# A minibinder against a Trm112 family protein

The binder covers a surface made of a short helical stretch and neighbouring loops on a Trm112 family protein from Nitrospirota. Leucine, isoleucine, proline and methionine side chains lie there among exposed backbone groups and charged residues.

Target sequence: MRFGEGLRRAQGGVMAETKDFSGKVNIDQELLAILCCPETKQDVVLANDALIARLNDRIAKRELKNKAGQPVSEKLDGGLIRADKKILYPIREDIPVMLIEEGIPIEGLA

Starting binder, 68 residues: SFIQELLEKIGMRGKNIEELTPQQLRVVIKNAKDVGEEVQQIIIDVFAKKEGISREEAIKKFEKILNQ

Modelled complex:
């Protein structure tokens, strides 16, 4: 019950500023059923948490670009992955961004 | 129509804007930054109707979603 009030001072260093992903993205199944890739019309599904974490690590290192060649600078709350697993569309604040140029190539990362 | 073109552009298949749920409409709004004012006003009117809110309240929510 007592977890190290003294130890917490030394260990609890606030490392991550972006712990605001404590809740899951809230995307209902009806929305997923009607969305498709705007480029290829393939189905999309919700990306798993491990992929999102890897992408967010690359974002923090400034190593991720979208299809327009722009650096992805904001963390993802989630993503919609295209059925062929080559493109991810970002989800921020429970809203997918479904623009072709904002898609994130994920080949080799998924 | 311009609305149908928008829905196709963002990958929403087989739907008319009047058929969308409020969450689905928020996706349309988020991806409507570059559409013309006439299309935006239609989206706002549909959104107000589906949310059961005034047009003024719908405009405020529309702008919030666009700018997030």
């Amino acid at each position: 019950m007592r977890f190290g009030e003294g130890l917490r001072r030394a260990q609890g260093g606030v490392m991550a500023e972006t712990k605001d992903f404590s809740g899951k993205v809230n995307i209902d199944q009806e929305l997923l059923a009607i969305l498709c890739c705007p480029e290829t019309k393939q189905d999309v599904v919700l990306a798993n948490d491990a992929l999102i974490a890897r992408l967010n690590d690359r974002i923090a290192k400034r190593e991720l670009k979208n299809k327009a060649g722009q650096p992805v600078s904001e963390k993802l709350d989630g993503g919609l992955i295209r059925a062929d697993k080559k493109i991810l569309y970002p989800i921020r604040e429970d809203i997918p961004v479904m623009l072709i140029e904002e898609g994130i190539p994920i080949e080799g990362l998924a | 129509s311009f609305i149908q073109e928008l829905l196709e552009k963002i990958g929403m298949r087989g739907k008319n804007i009047e058929e969308l749920t409020p969450q689905q409409l928020r996706v349309v709004i988020k991806n409507a930054k570059d559409v013309g004012e006439e299309v935006q006003q239609i989206i706002i009117d549909v959104f107000a109707k589906k949310e059961g809110i005034s047009r003024e309240e719908a405009i405020k929510k529309f702008e919030k979603i666009l700018n997030q």

All structures and binding effects here are computed predictions, not experimental findings. Each candidate makes one or more replacements in the baseline, the best binder so far, and is compared with it.

## The second helix and the approach to it

Arg26, in the binder's second helix, only grazes target Ile95. How would arginine 26 to glutamine change the predicted interaction? It likely wouldn't change it. Gln26 grazes the same residue, suggesting that the charge matters little here. Binder Arg13 also trades its contacts with target Ile34, Cys36 and Asp43 for packing against Lys41, at no evident net cost.

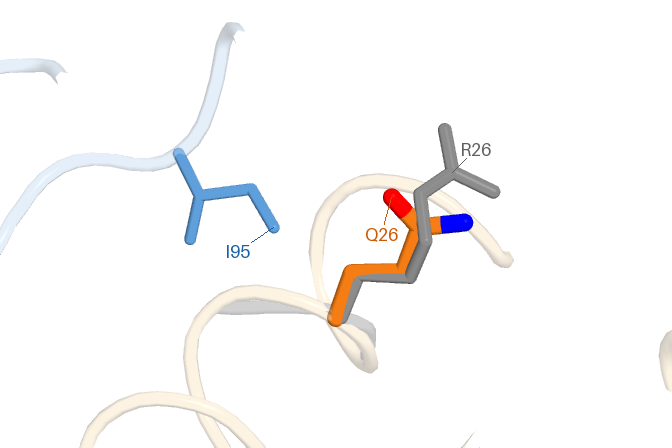
Arginine 26 to glutamine beside target Ile95, with the old side chain gray, the new one orange and the target's residues blue. Throughout, dashed lines are the polar contacts of just the one model drawn; the text follows the consensus of the predictions, so the two can differ.

Binder Gly11, in the loop after the first helix, forms a backbone-to-backbone hydrogen bond with target Cys36. Would glycine 11 to methionine make predicted binding worse or better? Far worse. The complex can no longer be modelled reliably. Such a close backbone approach may leave no room for a side chain, or the loop may need a bend that glycine adopts most easily.

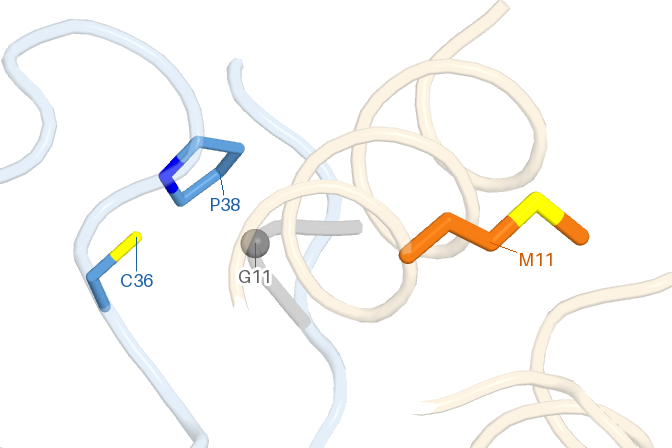
Glycine 11 to methionine, overlaid on the baseline's pose, near target Cys36 and Pro38.

Binder Lys9, in the first helix, brushes target Pro38, Met98 and Leu99. Is lysine 9 to tyrosine, together with glycine 11 to methionine at the Cys36 contact, neutral for predicted binding? No, it is highly detrimental. The binder's placement is again uncertain. Met11 does this alone, so the candidate says little about tyrosine.

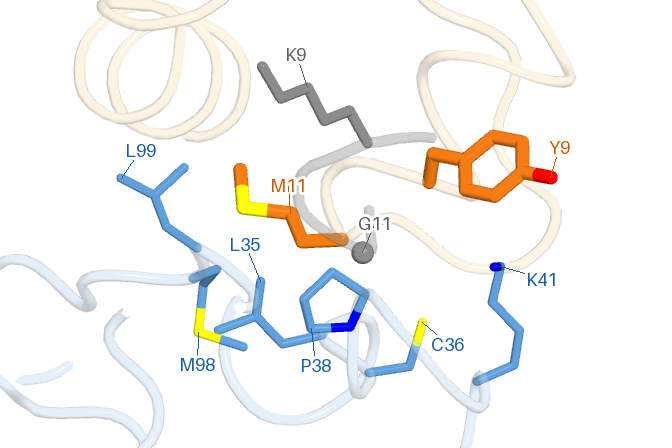
Glycine 11 to methionine and lysine 9 to tyrosine, with target Cys36, Pro38, Met98 and Leu99.

Binder Gln23, in the second helix, hydrogen-bonds to the backbone of target Asn26 and Asp28 and rests against Leu31. Is predicted binding diminished by glutamine 23 to histidine? No, it is about the same. His23 instead lies against target Asp94 and bonds to its backbone, while binder Gln68 stops packing against target Glu93. The new contacts may offset the old, or neither set may contribute much.

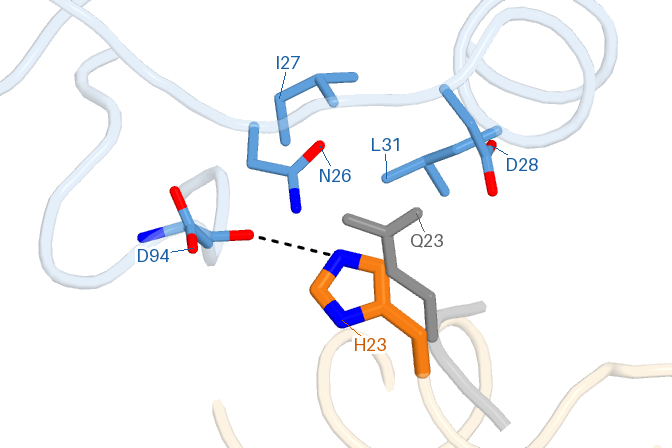
Glutamine 23 to histidine among target Asn26, Asp28, Leu31 and Asp94.

Binder Lys9 and Arg26 skim the target, near Pro38 and Ile95 respectively. Is lysine 9 to arginine with arginine 26 to asparagine harmful or helpful to the modelled complex? Neither; roughly neutral. Arg9 still skims target Pro38 and Met98, though not Leu99, and Asn26 skims Ile95. Such marginal contacts probably leave little to gain or lose.

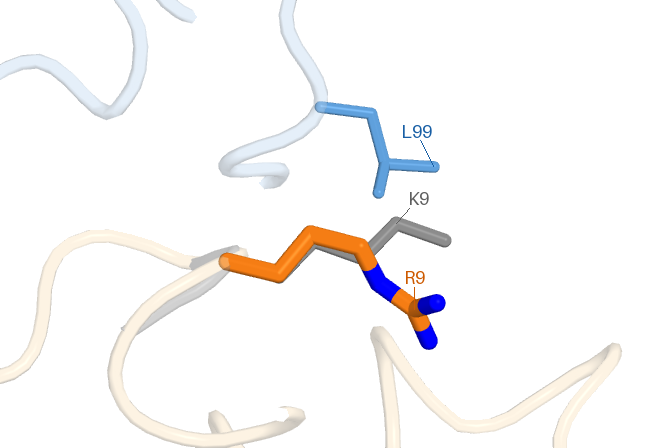
Lysine 9 to arginine near target Leu99.

## The hydrogen-bonding sites

Binder Arg13, in the loop, pairs backbones with target Ile34, leans on Cys36 and forms a salt bridge with Asp43. Binder Asn31, in the second helix, hydrogen-bonds to the backbone of target Pro96 and Met98. How does a candidate with arginine 13 to tyrosine and asparagine 31 to tryptophan compare with the baseline? It is predicted to bind much more weakly, with no dependable arrangement on the target. Tyrosine lacks the charge for a salt bridge, and tryptophan cannot reproduce a small amide's bonding; either could be responsible.

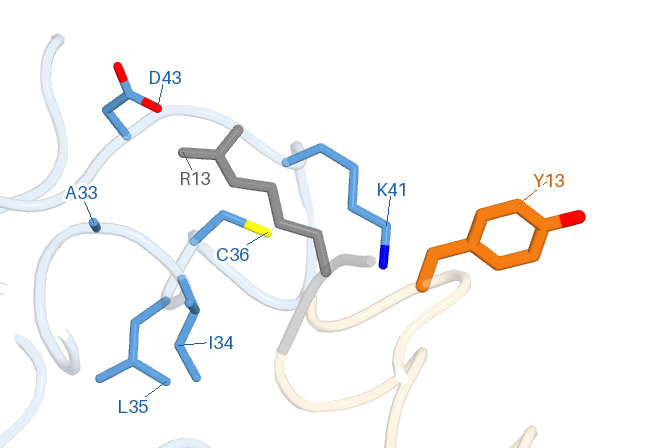
Arginine 13 to tyrosine, overlaid on the baseline's pose, near target Ile34, Cys36 and Asp43.

Binder Gly11 and Asn31 bond to the target's backbone, the former at Cys36 and the latter at Pro96 and Met98. How would glycine 11 to tryptophan with asparagine 31 to tryptophan change the predicted interaction? It would weaken it. No trustworthy binding geometry emerges. Crowding is plausible at both sites, but their effects cannot be separated.

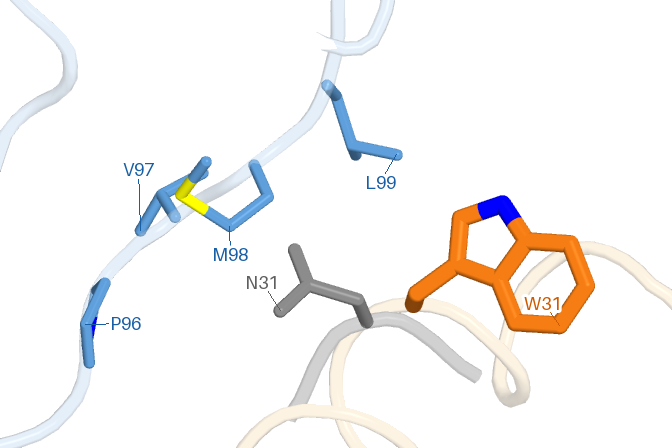
Asparagine 31 to tryptophan, overlaid on the baseline's pose, beside target Pro96, Val97, Met98 and Leu99.

Binder Gln23 contacts target Asn26, Asp28 and Leu31. Would glutamine 23 to tryptophan make predicted binding worse or better? Neither. Trp23 touches those residues only lightly and loses the hydrogen bonds. Taken with the histidine result, this suggests that glutamine's bonds are dispensable, perhaps because water can satisfy the same groups.

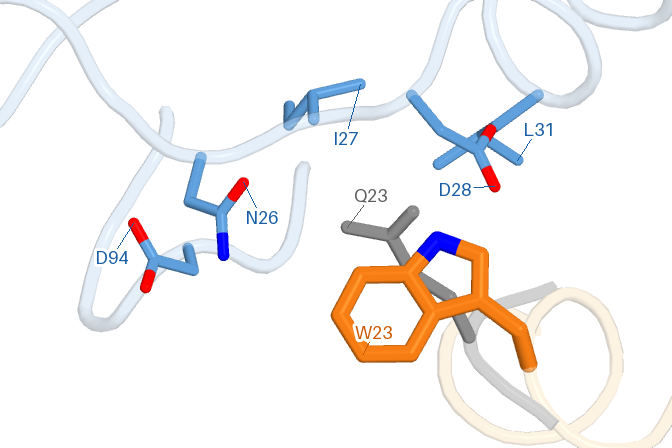
Glutamine 23 to tryptophan near target Asn26, Asp28 and Leu31.

Binder Gly11 pairs its backbone with that of target Cys36. Is glycine 11 to leucine neutral for predicted binding? No, it is detrimental. The binder's position becomes uncertain, as with methionine. Leucine has the same backbone bonding groups as glycine, so the likely problem is bulk or loop shape.

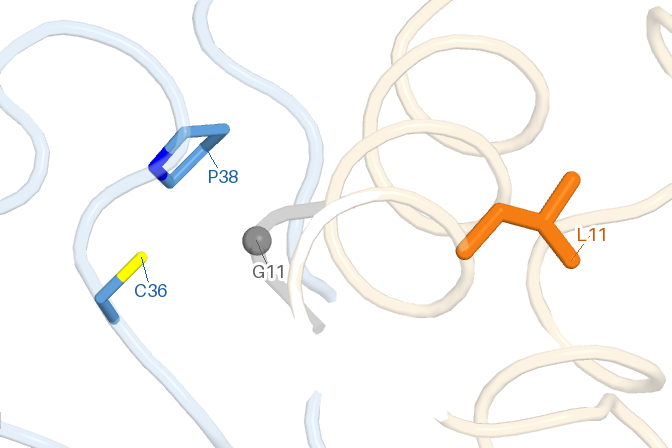
Glycine 11 to leucine, overlaid on the baseline's pose, near target Cys36 and Pro38.

Binder Leu20, in the loop before the second helix, just reaches target Ile34. Is predicted binding diminished by leucine 20 to tyrosine combined with glycine 11 to leucine at the Cys36 contact? Yes, greatly. The complex again lacks a reliable structure. The drop exceeds that for Leu11 alone, so tyrosine may add a penalty, though no contacts are available to explain it.

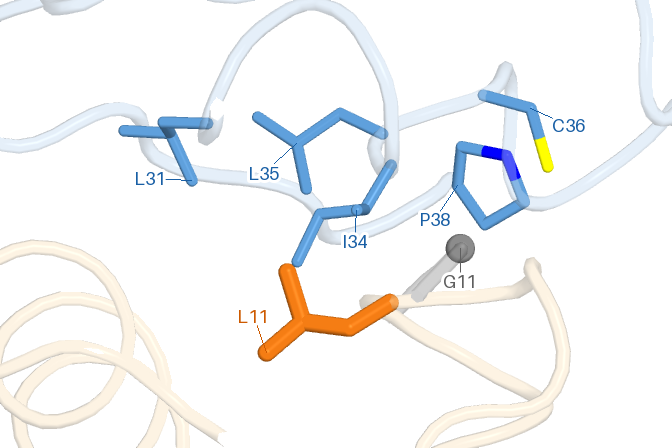
Glycine 11 to leucine, overlaid on the baseline's pose, with target Ile34, Leu35, Cys36 and Pro38.

## The first helix and the rim

Binder Glu8, in the first helix, hydrogen-bonds through its backbone to target Lys41. Is glutamate 8 to aspartate harmful or helpful to the modelled complex? Helpful, and this candidate becomes the baseline. Asp8 keeps both the bond and the negative charge, while binder Gln23 loses its bond to target Asp28. The contacts do not explain the gain.

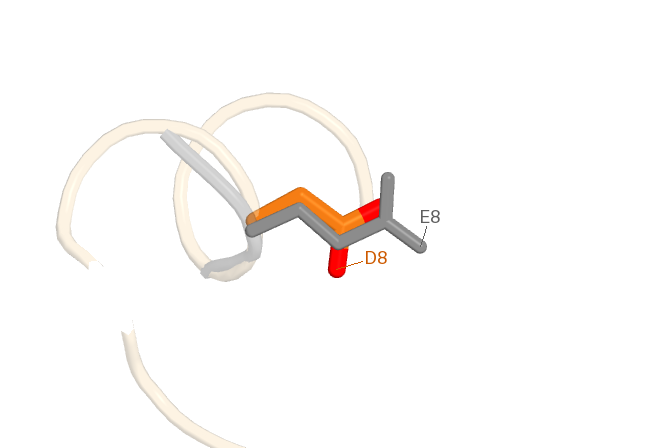
Glutamate 8 to aspartate, with no target residue close enough to be drawn.

Binder Lys9 brushes target Pro38, Met98 and Leu99, and the binder's terminal Gln68 grazes target Glu93. How does a candidate with lysine 9 to methionine and glutamine 68 to arginine compare with the baseline? It is predicted to bind more weakly. Yet Arg68 forms a salt bridge with Glu93, Met9 still brushes Pro38 and Met98, and binder Gln23 regains its bond to target Asp28. A salt bridge at a mobile chain end may be worth little, but the cause of the loss is unclear.

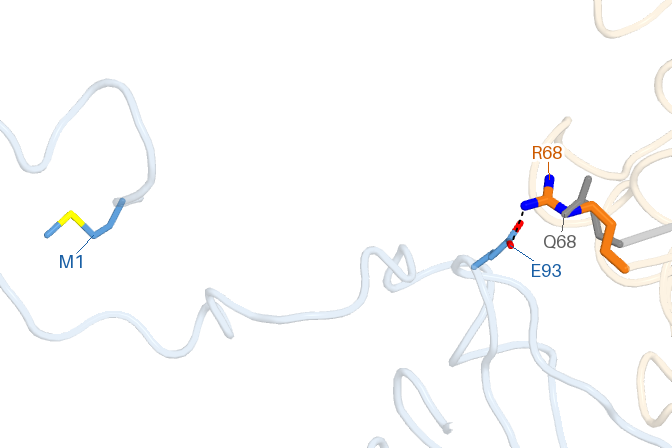
Glutamine 68 to arginine with target Met1 and Glu93.

Binder Lys9 sits at the edge of target Pro38, Met98 and Leu99, and binder Leu20 at the edge of target Ile34. How would lysine 9 to tyrosine with leucine 20 to valine change the predicted interaction? It would weaken it. Tyr9 keeps the same faint contacts, and Val20 has no lasting contact with the target. Losing the charge at position 9 or shortening residue 20 could be the cause.

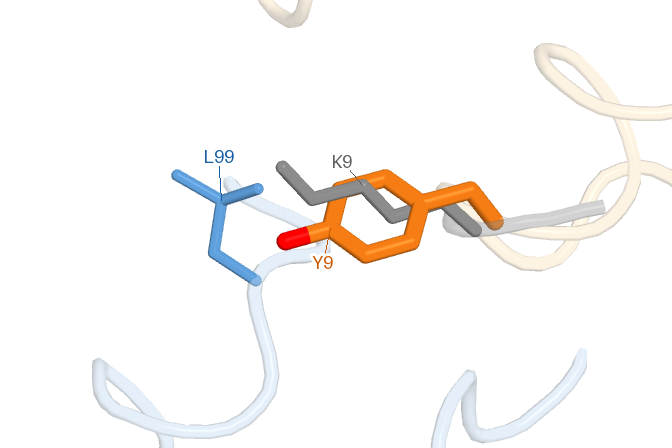
Lysine 9 to tyrosine near target Leu99.

## The hydrophobic patches and their borders

Binder Met12, in the loop, nestles against target Ile34 and Leu35, while binder Gln24, in the second helix, lies against target Leu31 and Ile34. Would methionine 12 to isoleucine with glutamine 24 to alanine make predicted binding worse or better? Better, and both enter the baseline. Ile12 keeps the same partners, Ala24 touches its own only lightly, and binder Gln23 recovers its bond to target Asp28. A stiffer side chain at 12 may suit this greasy patch, as may removing a polar group at 24, but neither is tested alone.

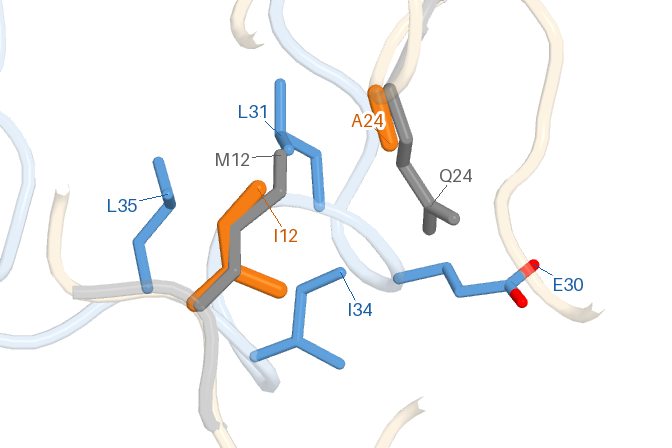
Methionine 12 to isoleucine and glutamine 24 to alanine, with target Glu30, Leu31, Ile34 and Leu35.

Binder Gly11 still bonds to target Cys36, now with Ile12 as its neighbour. Is glycine 11 to methionine neutral for predicted binding in this setting? No, it is highly detrimental. Once more the binder cannot be placed with confidence, suggesting that the constraint on this loop persists.

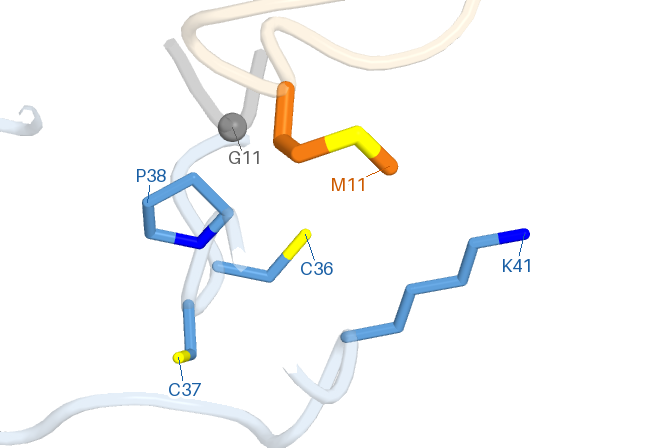
Glycine 11 to methionine near target Cys36, Cys37, Pro38 and Lys41.

Binder Asn31 bonds to the backbone of target Pro96 and Met98 and presses against Val97 and Met98. Binder Ile65, in the fourth helix, grazes target Ile95. Is predicted binding diminished by asparagine 31 to glutamate with isoleucine 65 to valine? Yes, greatly. Glu31 keeps the Met98 bond, loses the Pro96 bond and shifts its packing to Leu99, while Val65 loses steady contact. Binder Arg13 gains a bond to the backbone of target Lys41, and binder Gln23 gains contact with target Ile27. Glutamate is the likelier cause, since its carboxylate cannot donate a hydrogen bond to a backbone carbonyl, but valine may contribute.

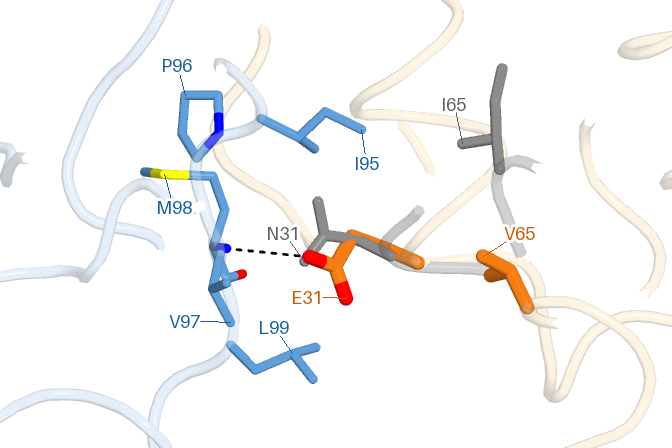
Asparagine 31 to glutamate and isoleucine 65 to valine, with target Ile95, Pro96, Val97, Met98 and Leu99.

In the binder's second helix, Pro22 makes no lasting target contact and Lys30 lies against target Ile95. Is proline 22 to valine with lysine 30 to asparagine harmful or helpful to the modelled complex? Helpful, and both are kept. Val22 also stays clear of the target, Asn30 still meets Ile95, and binder Gln68 loses its packing against target Glu93. Removing a charge beside a hydrophobic residue might help, but the contacts neither explain the gain nor assign it to one replacement.

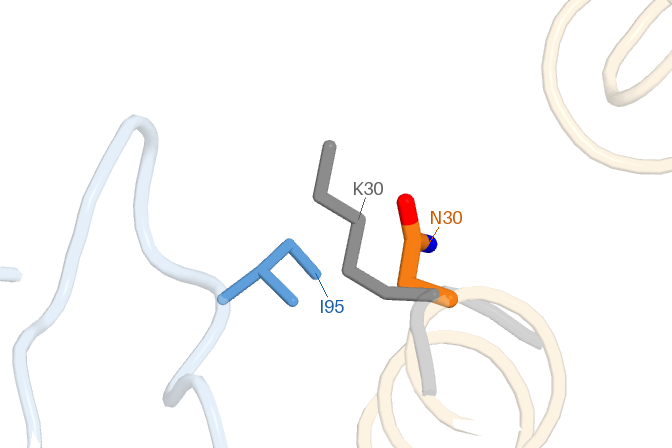
Lysine 30 to asparagine beside target Ile95.

## What the target wants from a binder

The best design carries Asp8, Ile12, Val22, Ala24 and Asn30. It is predicted to bind far better than the starting binder, through a confidently modelled interface.

Final sequence: SFIQELLDKIGIRGKNIEELTVQALRVVINNAKDVGEEVQQIIIDVFAKKEGISREEAIKKFEKILNQ

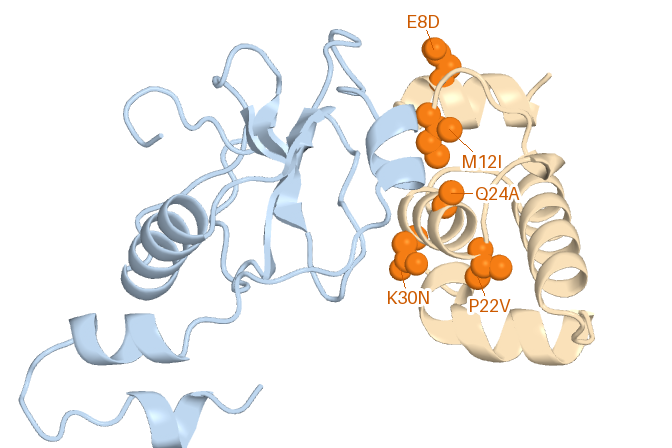
The whole final complex, with the target pale blue, the binder pale orange and the side chains that differ from the start as orange spheres.

The predictions favor a binder loop lying close along the target's backbone. That means glycine at 11 against target Cys36, a hydrophobic residue such as isoleucine at 12 over Ile34 and Leu35, and arginine at 13, which pairs backbones with Ile34 and reaches Asp43. Just before the loop, aspartate is preferred to glutamate at 8.

In the second helix, they favor keeping the small amide of Asn31 for the backbone of target Pro96 and Met98, although neither it nor Arg13 is replaced alone. Ala24 beside target Leu31 and Ile34, and Asn30 against Ile95, each belong to a beneficial pair. Binder Ile10, Lys15 and Val27, never varied, add packing against target Met98, Ile34, and Leu31 with Pro96, respectively. Positions 23 and 26 tolerate the alternatives tried.

Above all, the predictions argue against a bulky side chain at 11. Less directly, they discourage tryptophan or glutamate at 31, tyrosine at 13 and hydrophobic residues at 9, and they give no reason to rely on an extra salt bridge at the binder's tail.